Interviewer: The target is zinc resistance-associated protein from Pseudomonadota.

Target sequence: MMGQYGGGMPWMGAGMGPGMAGSYTMMPWAPPGLTSEQVQKIGQLQTESAARNRGLMQQAWEVQARLNGLYTADKRDWNEIRTASRTLFDLQRQQMDAMIDMQQKIDGLLTDSQRQEISRAWRGYGWMGAN

Starting nanobody, numbered sequentially along the chain: DVQLVESGGGSVQAGGSLRLSCAASGRLSSLKYLAWFRQAPGKEREFVVAIIWSDGETSYADSVKGRFTISVDNAKDTVYLQMNSLKPEDTAVYYCAASSNAWPMINTKIYWGLGTQVTVSS

Every structure and binding outcome here is predicted, not measured.

What do the binder mutations S59T and S99T do?

Designer: The variant is predicted to bind worse, so the start remains the working design. S59 in CDR2 hydrogen-bonds to target Q58, and S99 in CDR3 rests against target W61. Threonine's extra methyl might crowd either site, but the variant cannot be placed reliably on the target.

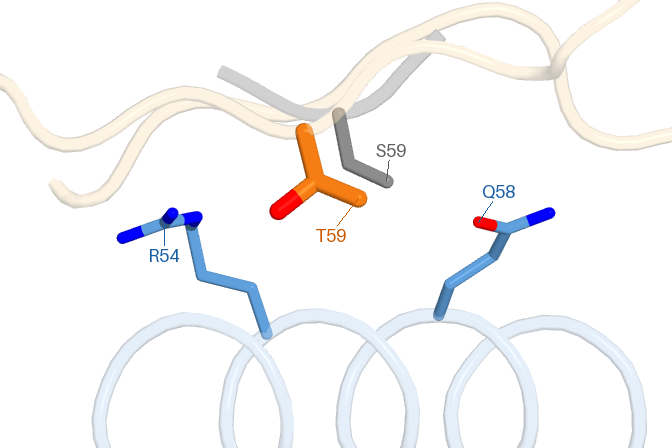
S59T near target R54 and Q58, with the old side chain gray, the new one orange and target residues blue. The close-ups each come from a single predicted structure, whose polar contacts are dashed; the text counts only contacts that most of the models share.

Interviewer: What about W103Y with I110Q, both in CDR3?

Designer: Predicted binding is worse, with no dependable pose. Binder W103 spreads across target P18, L56, M57, A60, L91, Q92 and Q95, while I110 meets target W61 and Q64. A smaller ring and a polar amide probably cover these surfaces less well.

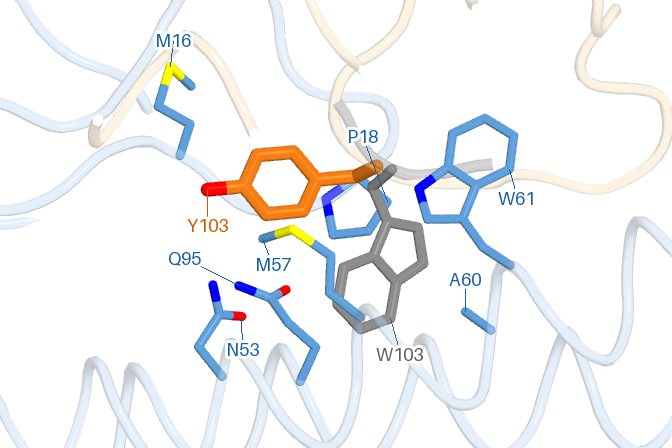
W103Y laid onto the earlier pose, near target P18, M57, A60 and Q95.

Interviewer: How does Y33R with A102Y fare?

Designer: It is predicted to bind worse, and its placement is uncertain. Y33 in CDR1 lies against target W61, which also hydrogen-bonds to the binder's A102 backbone. Adding charge or bulk beside that tryptophan may disturb the fit.

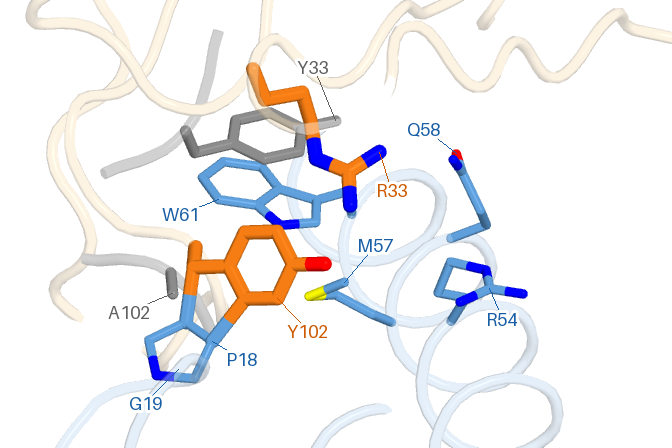
A102Y and Y33R with target R54, M57, Q58 and W61.

Interviewer: And P104R with I106V in CDR3?

Designer: That pair is expected to bind worse and gives no trustworthy pose. Binder P104 sits against target A60, W61, Q64 and L88, with a backbone hydrogen bond to Q92, while I106 touches target F89. Replacing a rigid proline with a flexible, charged residue could unsettle the loop, though neither mutation is isolated.

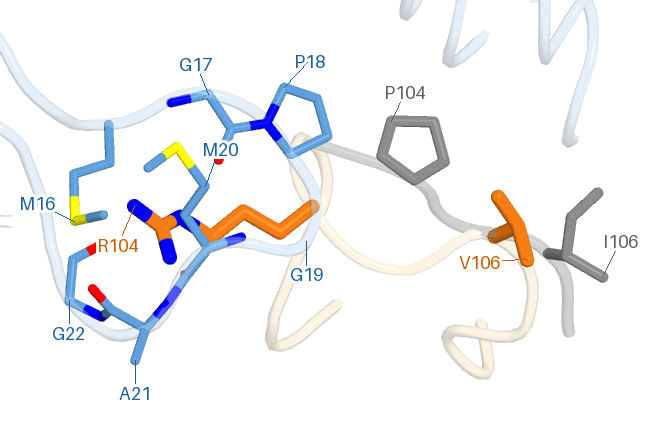
P104R and I106V laid onto the earlier pose, with target M16 through G22.

Interviewer: What happens with S99M and I110Q?

Designer: The prediction is worse binding. Both original residues touch target W61, so a longer side chain at 99 or a polar one at 110 may spoil the packing around it. The model is too uncertain to show new contacts.

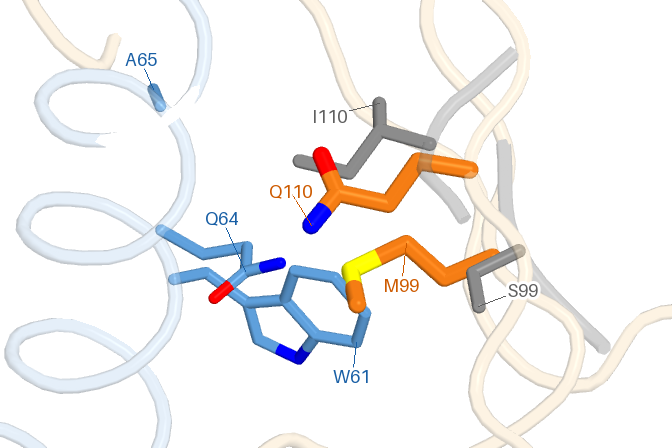
I110Q and S99M laid onto the earlier pose, beside target W61, Q64 and A65.

Interviewer: Suppose the mutations are Y33F and I106F.

Designer: Predicted binding is about the same, and neither is kept. The pose shifts, but F33 still meets target W61, suggesting that the tyrosine hydroxyl is dispensable. F106 retains target F89 and also reaches S85, with no evident net benefit.

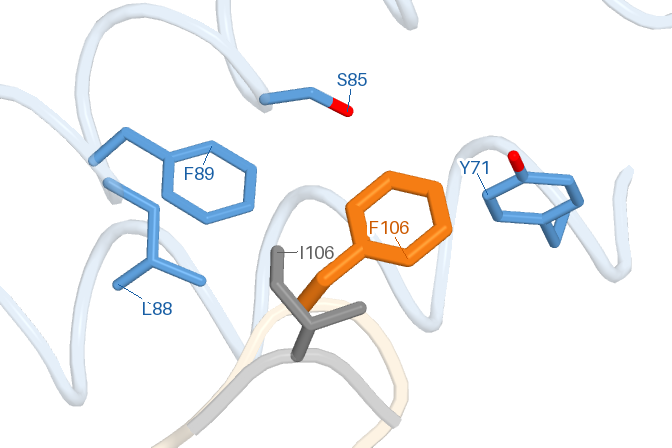
I106F with target Y71, S85, L88 and F89.

Interviewer: What does Y33L with W103Y give?

Designer: A variant modelled to bind worse, without a reliable pose. It removes the binder's ring at 33 from target W61 and shrinks the one covering target L56, M57 and their neighbours. Both variants containing W103Y fall behind, which hints that tryptophan matters here, although each carries another mutation.

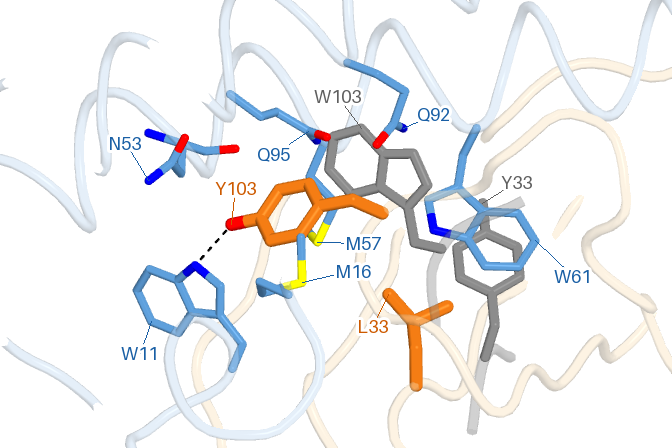
W103Y and Y33L with target M57, W61, Q92 and Q95.

Interviewer: How about M105S and T108N in CDR3?

Designer: Expected binding is essentially unchanged, so the working design stays. M105 only grazes target Q64, L88 and Q92, and serine grazes just Q64. N108 gives up threonine's packing on target W61 and its backbone hydrogen bond to Q64. Binder I106 also leaves target F89, and I110 leaves Q64. These contacts seem to matter little in this pose.

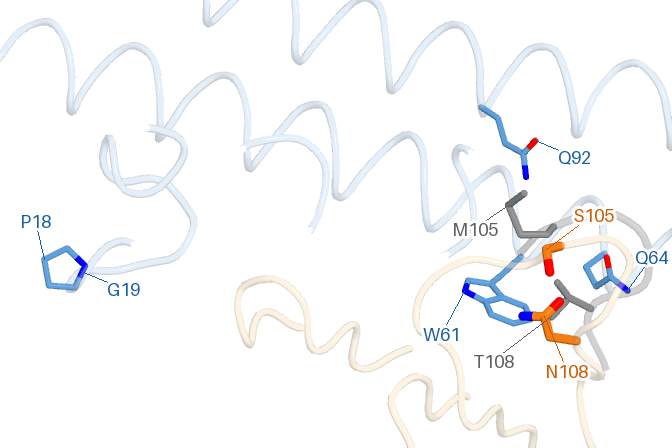
M105S and T108N with target W61, Q64 and Q92.

Interviewer: What comes of Y33A with N101E?

Designer: This variant is predicted to bind better and becomes the working design. A33 only brushes target W61, and E101 in CDR3 loses asparagine's faint touch there without finding a steady partner. The binder shifts, bringing its A35 and framework residues F37 and F47 against W61. It gives up the hydrogen bonds from S59 to target Q58 and from the A102 backbone to W61, plus W103's contact with target A60. Removing the tyrosine plausibly lets W61 settle against the framework, though N101E may contribute.

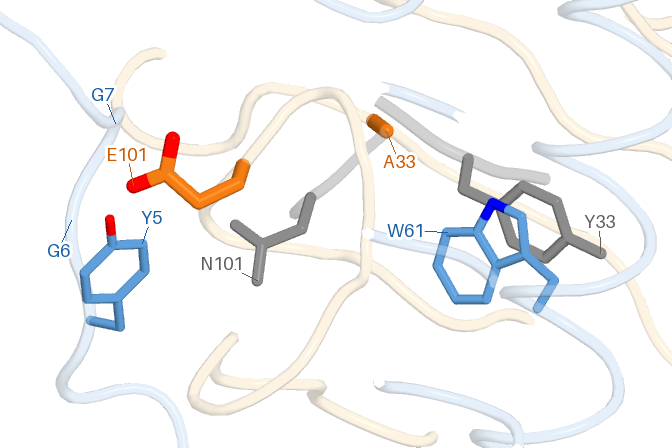
N101E and Y33A with target Y5, G6, G7 and W61.

Interviewer: From there, what do I106F and T108M do?

Designer: They worsen predicted binding. Binder I106 now lies against target L88 and F89, whereas phenylalanine meets S85 and F89. Position 108 only skims target Q64 either way. As the pose moves, binder A97 loses target W61, M105 loses A60, and P104 loses the backbone hydrogen bond it now makes to Q64. The added bulk may displace CDR3.

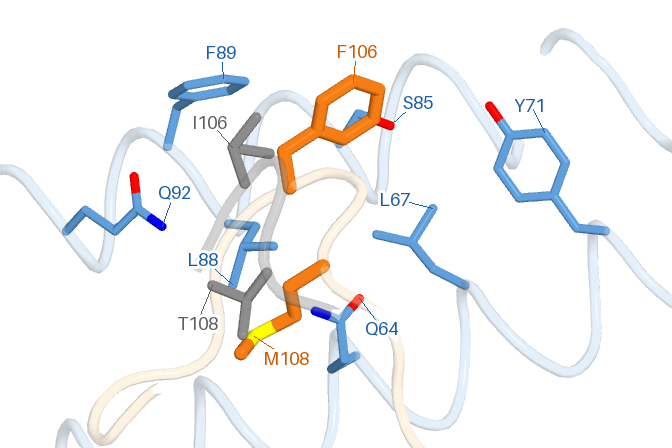
I106F and T108M with target Q64, S85, L88 and F89.

Interviewer: And A97P with P104K in CDR3?

Designer: Binding is predicted to be far worse. P97 touches target W61 as alanine does, but K104 has no stable contact, forfeiting proline's packing on target A60 and W61 and its backbone bond to Q64. In the shifted pose, binder W103 leaves target L56, while F37 gains E62 and R45 hydrogen-bonds to N68. Losing the proline at 104 looks the likelier cause.

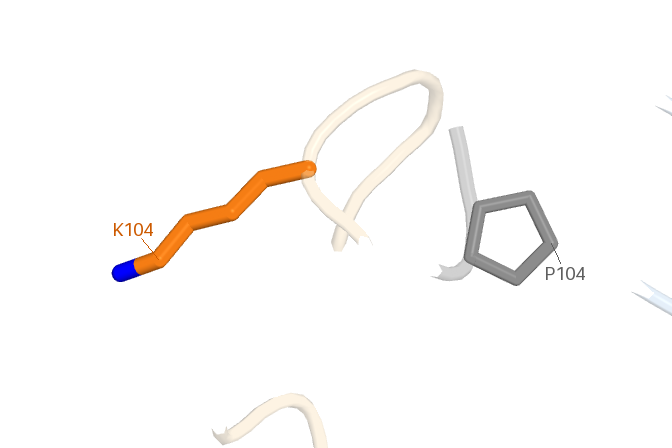
P104K with the old binder laid onto the new pose and no target residue close enough to draw.

Interviewer: What about A35N in CDR1 and I52K in CDR2?

Designer: Far worse predicted binding, and no credible placement. Binder A35 touches target W61, and I52 touches target M57. Both are nonpolar contacts, where burying an amide or a charge would probably be costly.

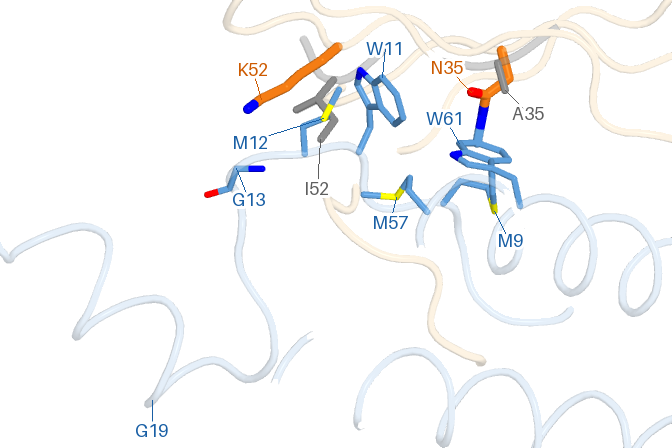
I52K and A35N with target W11, M12, M57 and W61.

Interviewer: How does A33Y with M105Y compare?

Designer: It is expected to bind worse. Y33 regains target W61, and the pose shifts so that binder A35, F37 and F47 lose it. The A102 backbone bond to W61 returns, as do W103's contacts with target A60 and L91. Y105 keeps methionine's backbone bond to target Q64 and its contact with Q92, but loses A60 and L91. The reversal supports the idea that a ring at 33 holds W61 away from the framework.

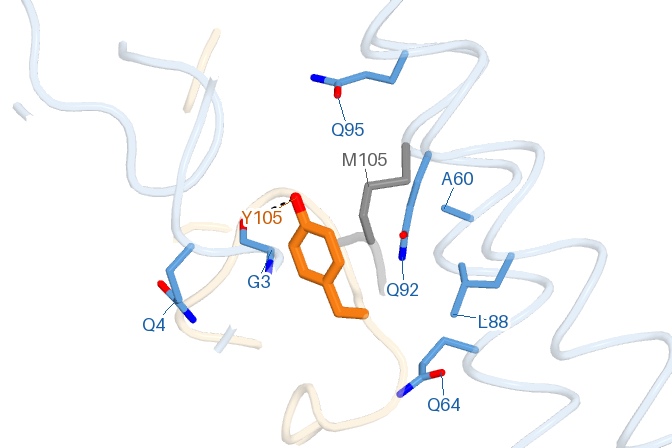
M105Y with target A60, Q64, L88, Q92 and Q95.

Interviewer: What happens with A50Y and I106V?

Designer: The pair is predicted to bind better, and both join the working design. In CDR2, A50 touches target W61, while tyrosine reaches M57 as well. V106 keeps isoleucine's contacts with target L88 and F89. The pose adjusts, with binder R45 gaining a hydrogen bond to target N68 and S59 losing one to the target's R54 backbone. Broader coverage by the ring may explain the gain, but the mutations are not separated.

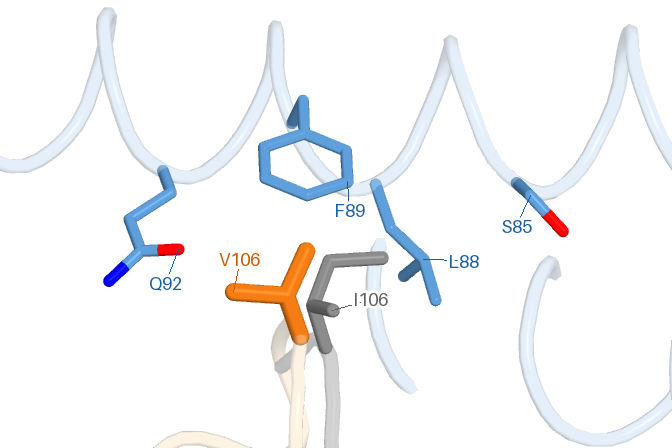
I106V with target S85, L88, F89 and Q92.

Interviewer: And V106I together with I110N?

Designer: Modelled binding gets worse. I106 adds target S85 to L88 and F89, while N110 trades packing on target W61 and Q64 for a hydrogen bond to Q64. Binder Y50 gains target R54, but M105 loses A60 and L91. Like the I110Q variants, this suggests that 110 prefers a nonpolar side chain.

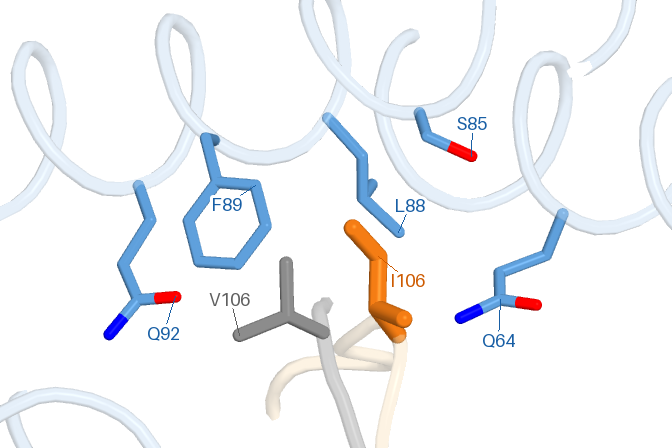
V106I with target Q64, S85, L88, F89 and Q92.

Interviewer: What do T58S and M105F give?

Designer: Better predicted binding, so the working design takes both. Binder position 58 in CDR2 only brushes target R54 either way. F105 keeps methionine's contacts with target A60, L91, Q92 and Q95 and its backbone bond to Q64, while binder I52 loses target M57. The contacts alone don't explain the gain, though a rigid ring may fill that space more snugly.

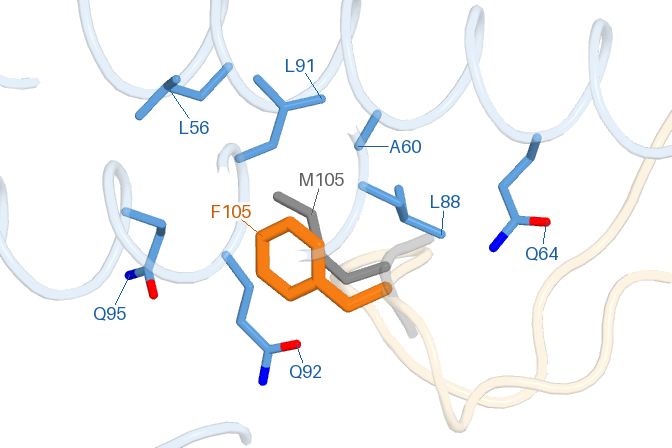
M105F with target A60, Q64, L91, Q92 and Q95.

Interviewer: How does A35M with P104I fare?

Designer: It is predicted to bind far worse, with no convincing pose. Binder A35 and P104 both touch target W61, and P104 also meets A60 and bonds to Q64 through its backbone. Methionine may crowd the tryptophan, and isoleucine may change the loop's shape.

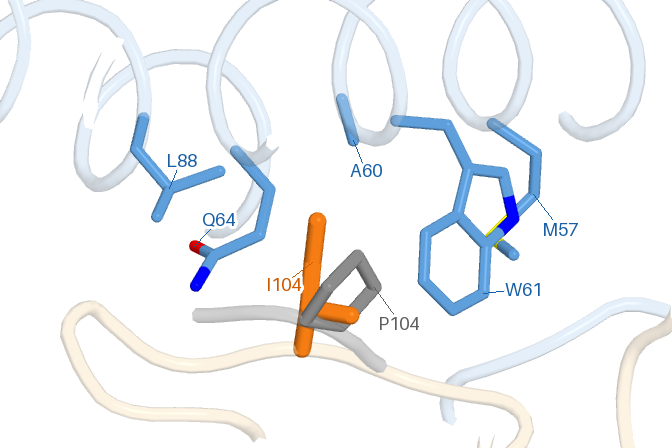
P104I with target M57, A60, W61, Q64 and L88.

Interviewer: Which design comes out best overall?

Designer: The one carrying Y33A, A50Y, T58S, N101E, M105F and I106V. It is predicted to bind far better than the start, with a confidently modelled interface.

Its sequence is: DVQLVESGGGSVQAGGSLRLSCAASGRLSSLKALAWFRQAPGKEREFVVYIIWSDGESSYADSVKGRFTISVDNAKDTVYLQMNSLKPEDTAVYYCAASSEAWPFVNTKIYWGLGTQVTVSS

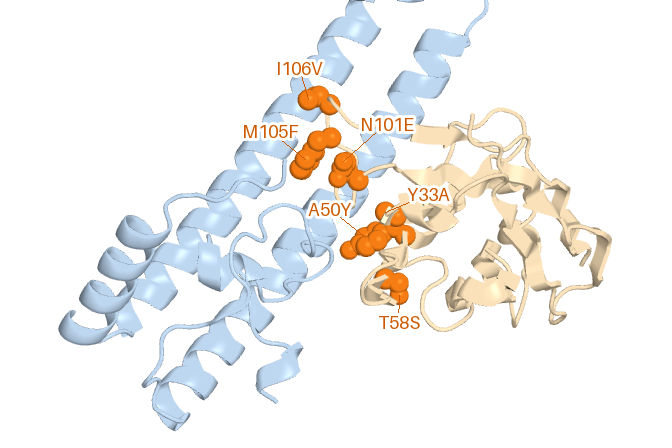
The final complex, with the target pale blue, the binder pale orange and side chains that differ from the start as orange spheres.

Interviewer: So what does this target want from a binder?

Designer: The predictions favor a largely nonpolar enclosure for the target's helical residue W61. The binder builds it from small side chains at 35, 97 and 99, aromatic ones at 37, 47 and 50, proline at 104 and isoleucine at 110. Alanine at 33 appears to leave room for this arrangement.

In CDR3, they favor tryptophan at 103 against target L56 and M57, phenylalanine at 105 against target A60, L91, Q92 and Q95, and a compact valine at 106 against target L88 and F89. The backbone at 104 and 105 hydrogen-bonds to target Q64. Elsewhere, binder E57 forms a salt bridge with target R54, and binder R45 hydrogen-bonds to target N68.

They disfavor replacing P104 or W103, enlarging 35 or 99, restoring the ring at 33, and putting polar side chains at 110. Because the mutations come in pairs, each of these single-position preferences remains an inference.